Engineer: The surface this nanobody covers is a loop and neighbouring helices, with exposed hydrophobic side chains bordered by charged ones. It belongs to a DUF3562 domain-containing protein from Actinomycetes.

The target sequence is: MAVETREEDAIRGVVERLTSAYEKTCTPEQVEAAVGTAHAAFSERPVRDFVPVLVERKARALLNEAQG

The starting nanobody is: QVQLVESGGGLVQAGGSLRLSCAASGFTFSSSDMGWYRQAPGKQRELVAAILNDGFTYYADFVKGRFTISRGNAKNTVYLQMNSLSVEDTAVYYCATFDVKRLRSFSDIYWGQGTQVTVSS

Predicted starting complex, target first:
């Protein structure tokens, strides 16, 4: 039985927002990959409250670079 | 030494708007990350919005475009414009400052005293 954390819920929200924001230029799979890459980059942060903030910022940067 | 003083809370009818302010002192405001949290009765304190020192803004999903965080570096103040308020927004709203790159403990977050927002139907 899996229990989702507040962090996991927030990361799913990042995926949803970015999927919508990039729907004309990126596939949902590309968004999930960018979010996953960004999330892994902050895996060692000891205070987790702001990880979703950092993840969204980095994932947007990754997606913008992929466009061009 | 770090001080955060919230203001602008109060009683407002559903559908209404409030503008919260947080006056900051005791640190270099322009290089700091700022955020707003809220805590409703019986609930855990939750992030509402953040504005990082590079200007990036983040909003929790429940905000859904109704709130805007901003900062006035010349005034050492962070703001939260809250529109289309509903009863579910009733909470104490806390200003916070932190350095997201250097956080190692919860004691590294500085909090204001909070301002009450009450939304009546």
């Amino acid at each position: 039985m899996a229990v989702e954390t507040r962090e996991e819920d927030a990361i799913r929200g990042v995926v949803e927002r970015l999927t919508s924001a990039y729907e004309k230029t990126c596939t949902p799979e590309q968004v999930e990959a960018a979010v996953g890459t960004a999330h892994a980059a902050f895996s060692e942060r000891p205070v987790r409250d702001f990880v979703p903030v950092l993840v969204e910022r980095k994932a947007r940067a990754l997606l913008n670079e992929a466009q061009g | 030494q770090v001080q955060l003083v919230e203001s602008g809370g109060g009683l407002v009818q559903a559908g209404g708007s409030l503008r919260l302010s947080c006056a900051a002192s005791g640190f270099t405001f322009s290089s700091s990350d700022m955020g707003w949290y809220r805590q409703a009765p019986g609930k855990q304190r939750e992030l509402v919005a953040a504005i990082l020192n590079d200007g990036f803004t983040y909003y929790a999903d429940f905000v859904k475009g109704r709130f805007t965080i901003s900062r006035g570096n010349a005034k050492n103040t962070v703001y939260l414009q809250m529109n289309s308020l509903s009863v579910e927004d009733t909470a104490v709203y806390y200003c916070a400052t932190f350095d997201v790159k250097r956080l190692r403990s919860f004691s590294d977050i500085y909090w204001g005293q909070g301002t009450q927002v009450t939304v009546s139907s």

Analyst: Nothing here has been made or assayed; structures and binding effects alike are predictions. Numbering runs sequentially along each chain, not by an antibody scheme, and every replacement is in the binder.

Engineer: Lys101 in CDR3 only grazes target Arg45. How does Lys101Glu affect the thermodynamic favourability of binding?

Analyst: It is predicted to go up. Glu101 forms salt bridges with target Arg45 and Arg57, so reversing the charge probably turns repulsion into attraction. This variant becomes the working design, the basis for comparison until something beats it.

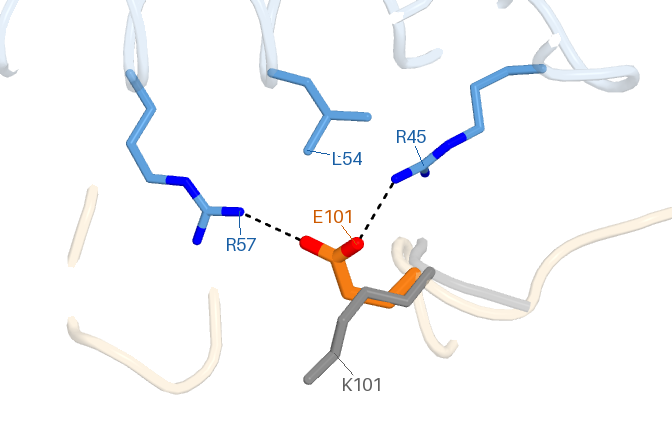
Lys101Glu, with the old side chain gray, the new one orange, and target Arg45, Leu54 and Arg57 blue. Each close-up shows one of several predicted models, with close polar atoms joined by dashes; the text follows the consensus of the predictions, so the two can differ.

Engineer: In CDR2, Asp54 pairs with target Arg57, and Phe56 lies against target Val53, Glu56 and Arg57. If we make Asp54Gly+Phe56Leu, do we lose affinity?

Analyst: Yes, predicted affinity falls. Gly54 has no lasting contact, and Leu56 reaches target Val53 and Arg57 but not Glu56. The missing salt bridge, the smaller side chain or both could be responsible.

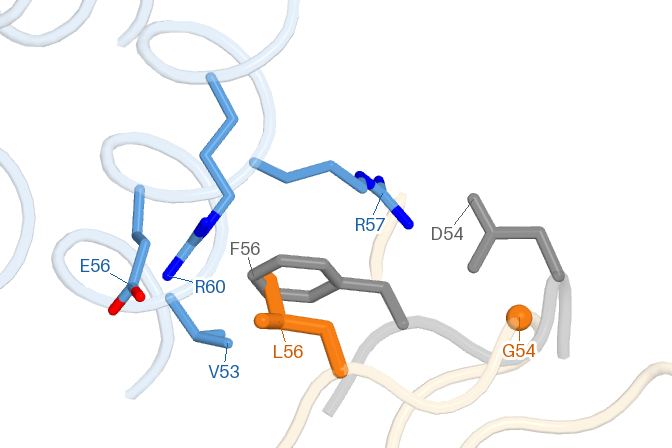
Asp54Gly+Phe56Leu beside target Val53, Glu56, Arg57 and Arg60.

Engineer: Tyr58 in CDR2 rests on target Pro52 and Val53. How does Tyr58His change affinity?

Analyst: It probably lowers it, as modelled. His58 keeps both contacts, but its smaller, more polar ring may cover them less well. Elsewhere, the salt bridge from binder Asp61 to target Arg17 is among the losses.

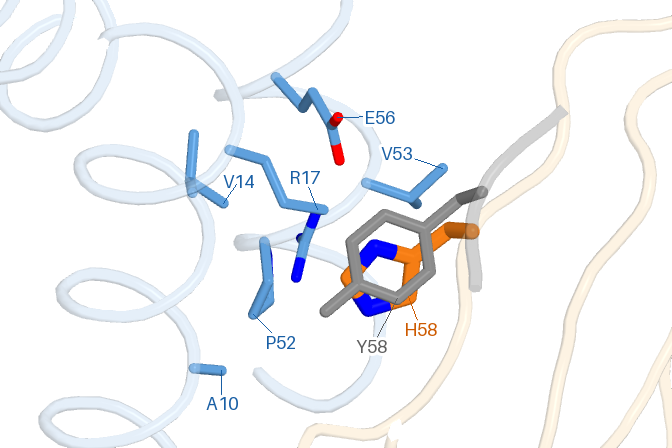
Tyr58His near target Pro52, Val53 and Glu56.

Engineer: With Phe56Asp, replacing the ring against target Val53, Glu56 and Arg57, is binding tightened or loosened?

Analyst: Loosened, by the look of the prediction. No reliable bound arrangement emerges, so the new contacts are unknown. Aspartate plausibly costs hydrophobic surface while putting a negative charge near target Glu56.

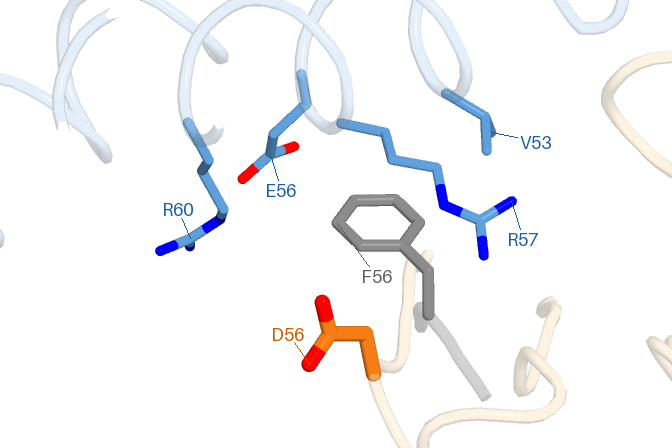
Phe56Asp with target Val53, Glu56 and Arg57.

Engineer: Arg104 in CDR3 brushes target Pro46 and Val47. After Arg104Leu, does the nanobody bind more or less avidly?

Analyst: Apparently neither; computed binding is about the same. Leu104 skims the same pair, suggesting that this side chain contributes little. The working design keeps arginine.

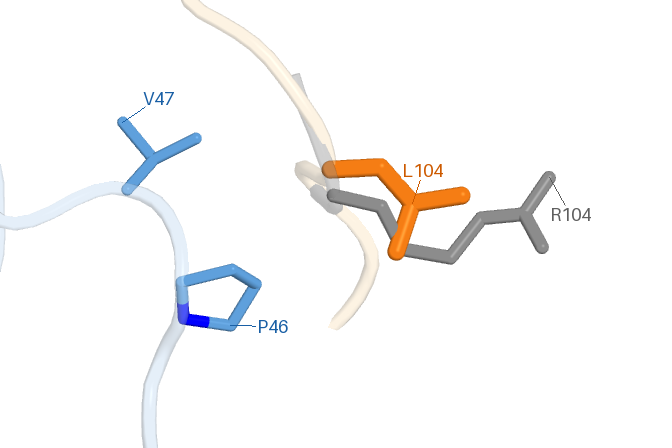
Arg104Leu beside target Pro46 and Val47.

Engineer: Phe56 covers target Val53, Glu56 and Arg57, while Tyr58 covers target Pro52 and Val53. How would you characterise the impact of Phe56Asn+Tyr58Trp on the bound state?

Analyst: It is predicted to be greatly destabilised, with no trustworthy placement of the binder. A small polar residue at 56 may hurt as aspartate does, but the two replacements cannot be separated here.

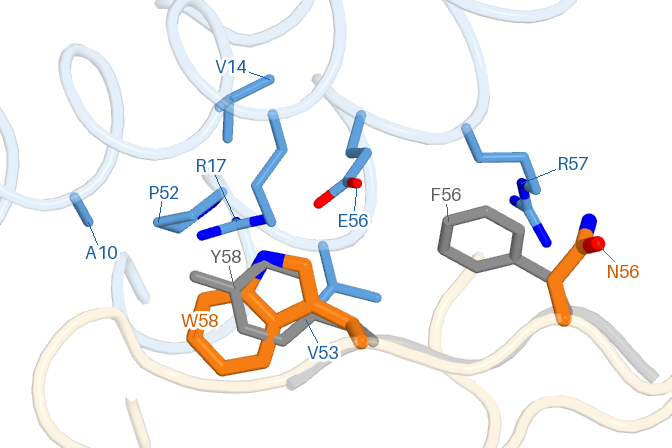
Phe56Asn+Tyr58Trp near target Pro52, Val53, Glu56 and Arg57.

Engineer: Leu103 in CDR3 touches target Val47 and Phe50. Changing it along with the tyrosine over target Pro52 and Val53 gives Tyr58Ile+Leu103His. What happens to the favourability of binding?

Analyst: It goes down sharply in the prediction, and the geometry is too uncertain to assign contacts. Losing an aromatic face at 58 and bringing a polar ring to a hydrophobic patch at 103 could each contribute.

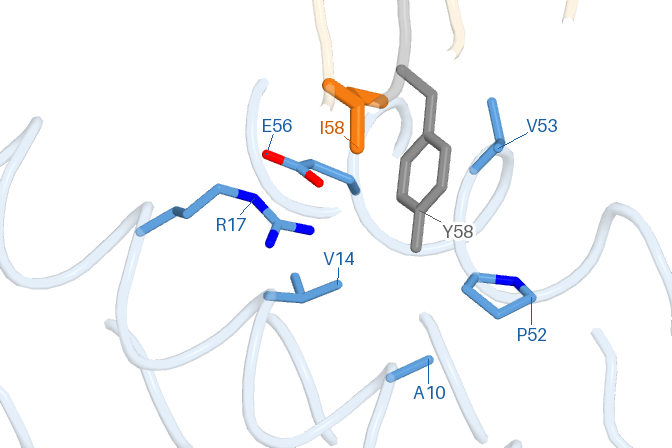
Tyr58Ile with target Pro52, Val53 and Glu56.

Engineer: Phe56Met+Arg104Glu replaces the ring on target Val53, Glu56 and Arg57, and the arginine skirting target Pro46 and Val47. Do we lose affinity?

Analyst: Yes, affinity is expected to fall. Both new residues keep the old partners, and contacts elsewhere are both gained and lost, so the cause is unclear. Flexible methionine may be a poor substitute for a flat ring.

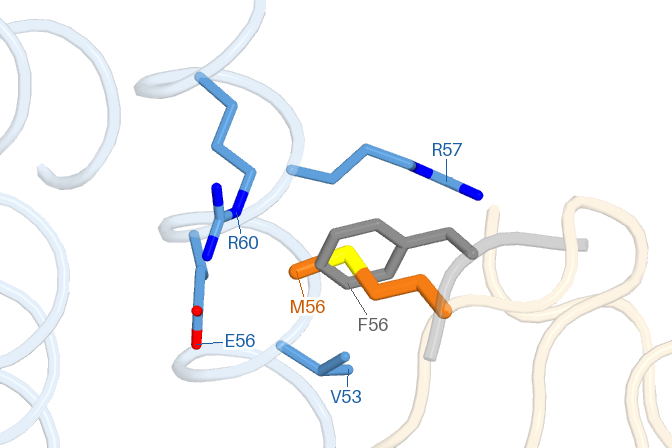
Phe56Met beside target Val53, Glu56 and Arg57.

Engineer: Leu52 in CDR2 sits against target Val53 and Arg57. What does Leu52Trp do to affinity?

Analyst: It probably lowers it, according to the prediction. There is no dependable structure to inspect, but tryptophan may be too bulky for the space leucine fills.

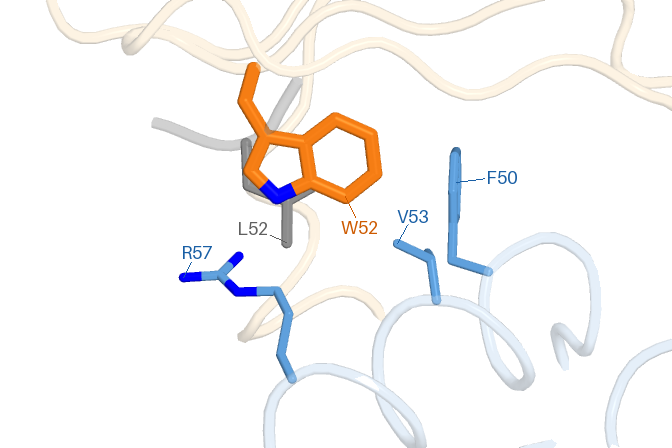
Leu52Trp near target Phe50, Val53 and Arg57.

Engineer: Phe98 in CDR3 meets target Phe50. Does Phe98Met tighten or loosen binding?

Analyst: Seemingly neither, as computed. Met98 still meets target Phe50, so hydrophobic contact may be enough here without an aromatic ring. The working design retains Phe98.

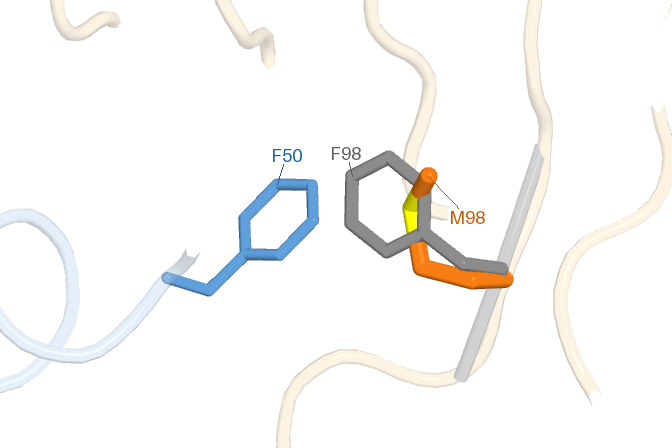
Phe98Met beside target Phe50.

Engineer: Phe56Met+Tyr58His changes both rings along target Pro52, Val53, Glu56 and Arg57. Does this variant bind more or less avidly?

Analyst: Less avidly, the prediction suggests. Met56 keeps its partners, while His58 touches target Val53, leaves Pro52 and hydrogen-bonds to the Asp49 backbone. Binder Tyr37, in the framework, loses its hold on target Asp49 and Phe50. The new bond apparently does not make up for the disturbed packing.

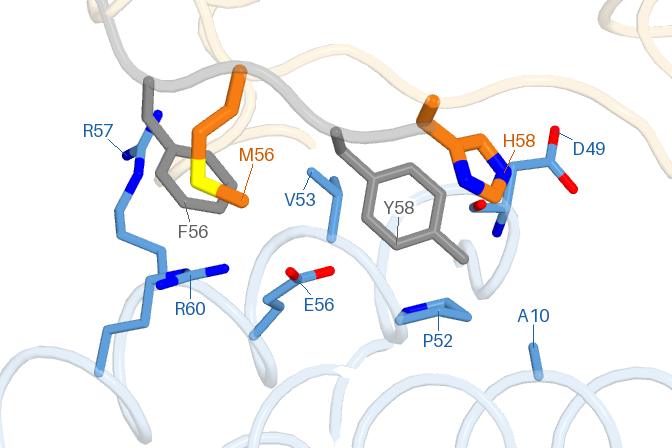
Phe56Met+Tyr58His with target Asp49, Pro52, Val53, Glu56 and Arg57.

Engineer: Leu103 lies on target Val47 and Phe50. What is the impact of Leu103Ile on the bound state?

Analyst: The modelled bound state is stabilised. Ile103 has the same partners, and binder Phe106 gains contact with target Val47. Branching closer to the backbone may seat the loop better, though the contacts don't establish that. Ile103 joins Glu101 in the working design.

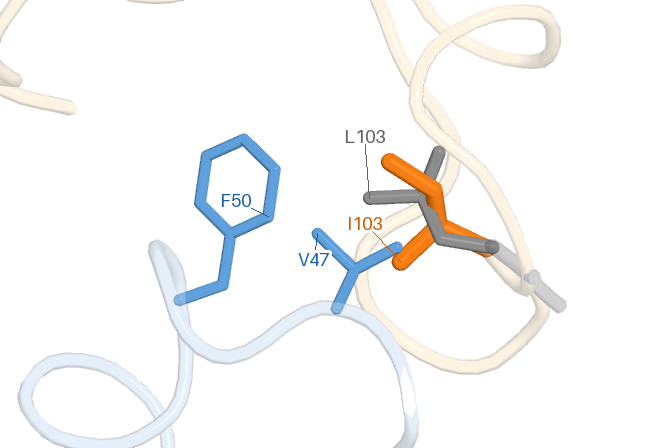
Leu103Ile beside target Val47 and Phe50.

Engineer: Ile109 in CDR3 also touches target Phe50. How is the favourability of binding affected by Ile109Phe?

Analyst: It is predicted to drop a long way, leaving no credible bound geometry. Several binder side chains already surround target Phe50, and another ring may crowd them.

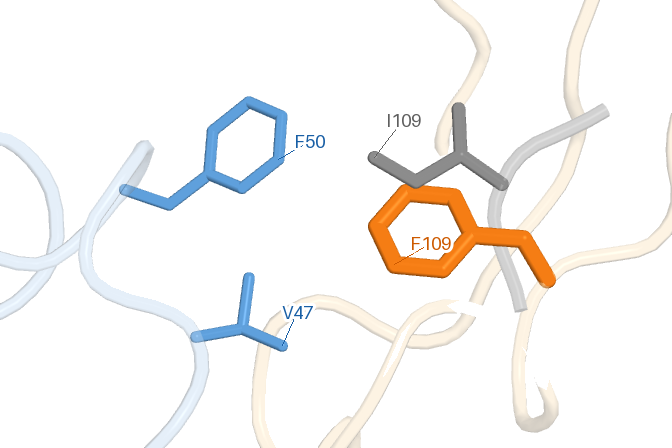
Ile109Phe near target Val47 and Phe50.

Engineer: Ile103 contacts target Val47 and Phe50, and its CDR3 neighbour Phe106 contacts target Val47 and Asp49. Does Ile103Tyr+Phe106Tyr cost us affinity?

Analyst: Yes, computed affinity falls. Both keep their partners and even add hydrogen bonds: a backbone bond from Tyr103 to target Arg45, and one from Tyr106 to target Asp49. The contacts don't explain the decline, though extra bulk or the cost of stripping water from hydroxyls might.

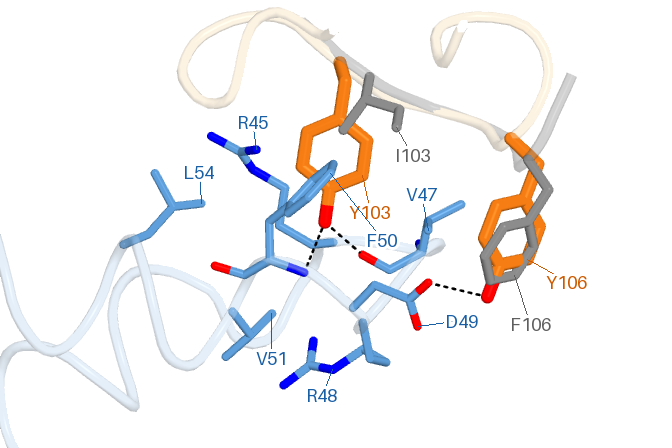
Ile103Tyr+Phe106Tyr with target Arg45, Val47, Asp49 and Phe50.

Engineer: In the working design, Tyr58 now covers target Pro52, Val53 and Glu56, and Tyr59 makes a backbone hydrogen bond to target Arg17. With Tyr58Lys+Tyr59Asn, is binding tightened or loosened?

Analyst: Greatly loosened, by the look of the model. The binder shifts, Lys58 lies against target Asp49 and Phe50, and Asn59 has no persistent partner. Binder Tyr37 loses those same two target residues. Removing the ring at 58 may unseat CDR2, although Asn59 could share the blame.

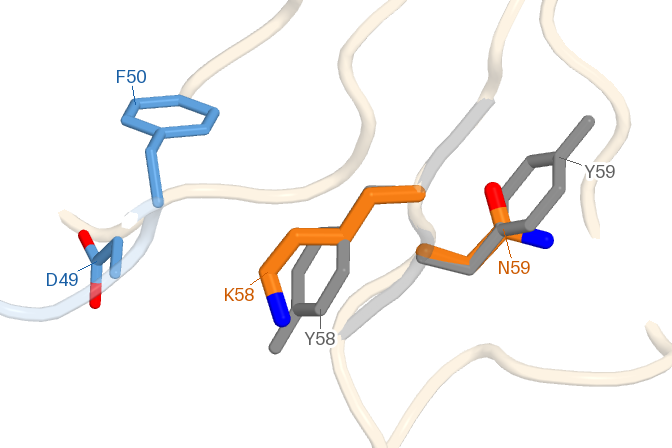
Tyr58Lys+Tyr59Asn near target Asp49 and Phe50, with the old binder laid onto the new pose.

Engineer: Tyr58Val+Arg104Tyr replaces that ring on target Pro52, Val53 and Glu56, plus the arginine now resting on target Pro46. Is binding more or less avid?

Analyst: Less avid, it seems from the prediction. The binder shifts again, with Val58 only glancing off target Asp49, Phe50 and Val53, while Tyr104 lies against target Arg45 and Pro46. Valine is plausibly too small to stand in for the ring, but its effect is not isolated.

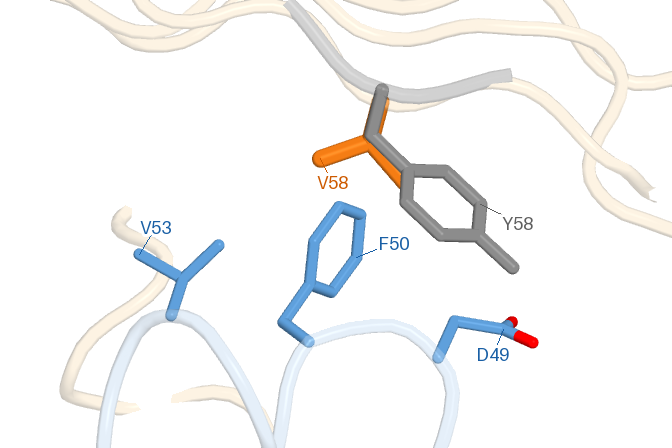
Tyr58Val near target Asp49, Phe50 and Val53, with the old binder superimposed on the new pose.

Engineer: Val100 in CDR3 nestles against target Phe50 and Leu54 and makes a backbone hydrogen bond to target Arg45. How would you characterise the bound state after Val100Phe?

Analyst: Strongly destabilised, as predicted. The binder cannot be placed with confidence. A phenyl ring probably overfills a space suited to valine.

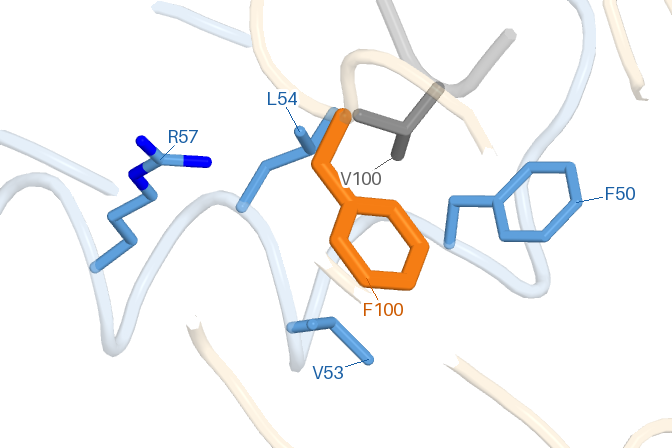
Val100Phe with target Phe50, Val53, Leu54 and Arg57.

Engineer: Tyr58 sits on target Pro52, Val53 and Glu56, and Phe106 on target Val47 and Asp49. How does Tyr58Trp+Phe106His affect the favourability of binding?

Analyst: It goes up in the prediction. Trp58 keeps the tyrosine's partners and adds a hydrogen bond to target Glu56. His106 stays on target Val47 and hydrogen-bonds to Asp49. Rings that offer a donor to a nearby acid may suit both sites, though neither replacement can be credited alone. Both enter the working design.

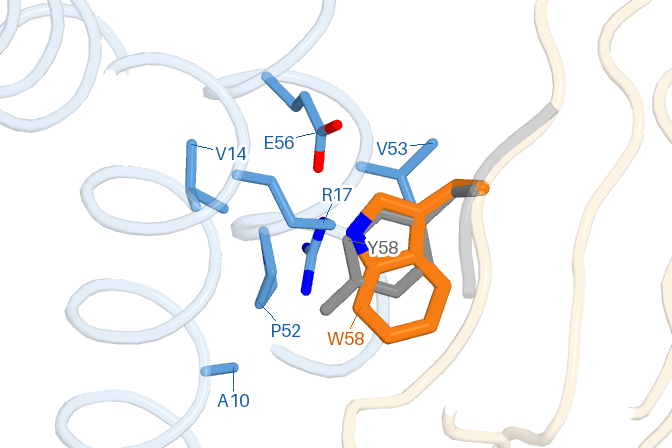
Tyr58Trp beside target Pro52, Val53 and Glu56.

Engineer: Which design ranks highest overall?

Analyst: The one carrying Tyr58Trp+Lys101Glu+Leu103Ile+Phe106His. Its predicted binding is far better than the starting nanobody's, with moderate confidence in the modelled interface.

Its sequence is: QVQLVESGGGLVQAGGSLRLSCAASGFTFSSSDMGWYRQAPGKQRELVAAILNDGFTWYADFVKGRFTISRGNAKNTVYLQMNSLSVEDTAVYYCATFDVERIRSHSDIYWGQGTQVTVSS

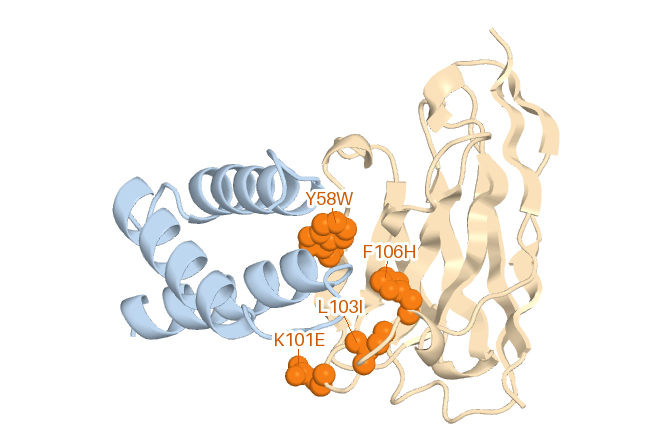
The whole final complex, with the target pale blue, the binder pale orange, and side chains that differ from the start as orange spheres.

Engineer: So what does this target want from a binder?

Analyst: The predictions favour a close hydrophobic fit around target Phe50, supplied by binder Tyr37, Leu47, Phe98, Val100, Ile103 and Ile109. Methionine is tolerated at 98, and isoleucine is preferred to leucine at 103. Along the target helix bearing Val53, they favour binder Leu52 and large aromatic rings: phenylalanine at 56, and tyrosine or tryptophan at 58, the latter ranking best when paired with His106.

Around that core, they favour acidic binder residues facing target arginines: Glu101 towards Arg45 and Arg57, alongside the retained Asp54 towards Arg57 and Asp61 towards Arg17. Only Glu101's benefit is isolated, and binder position 104 appears less demanding.

They argue against bulky rings at binder positions 52, 100 and 109, against smaller or more flexible substitutes for the rings at 56 and 58, and against assuming that an extra hydrogen bond is enough to improve a design.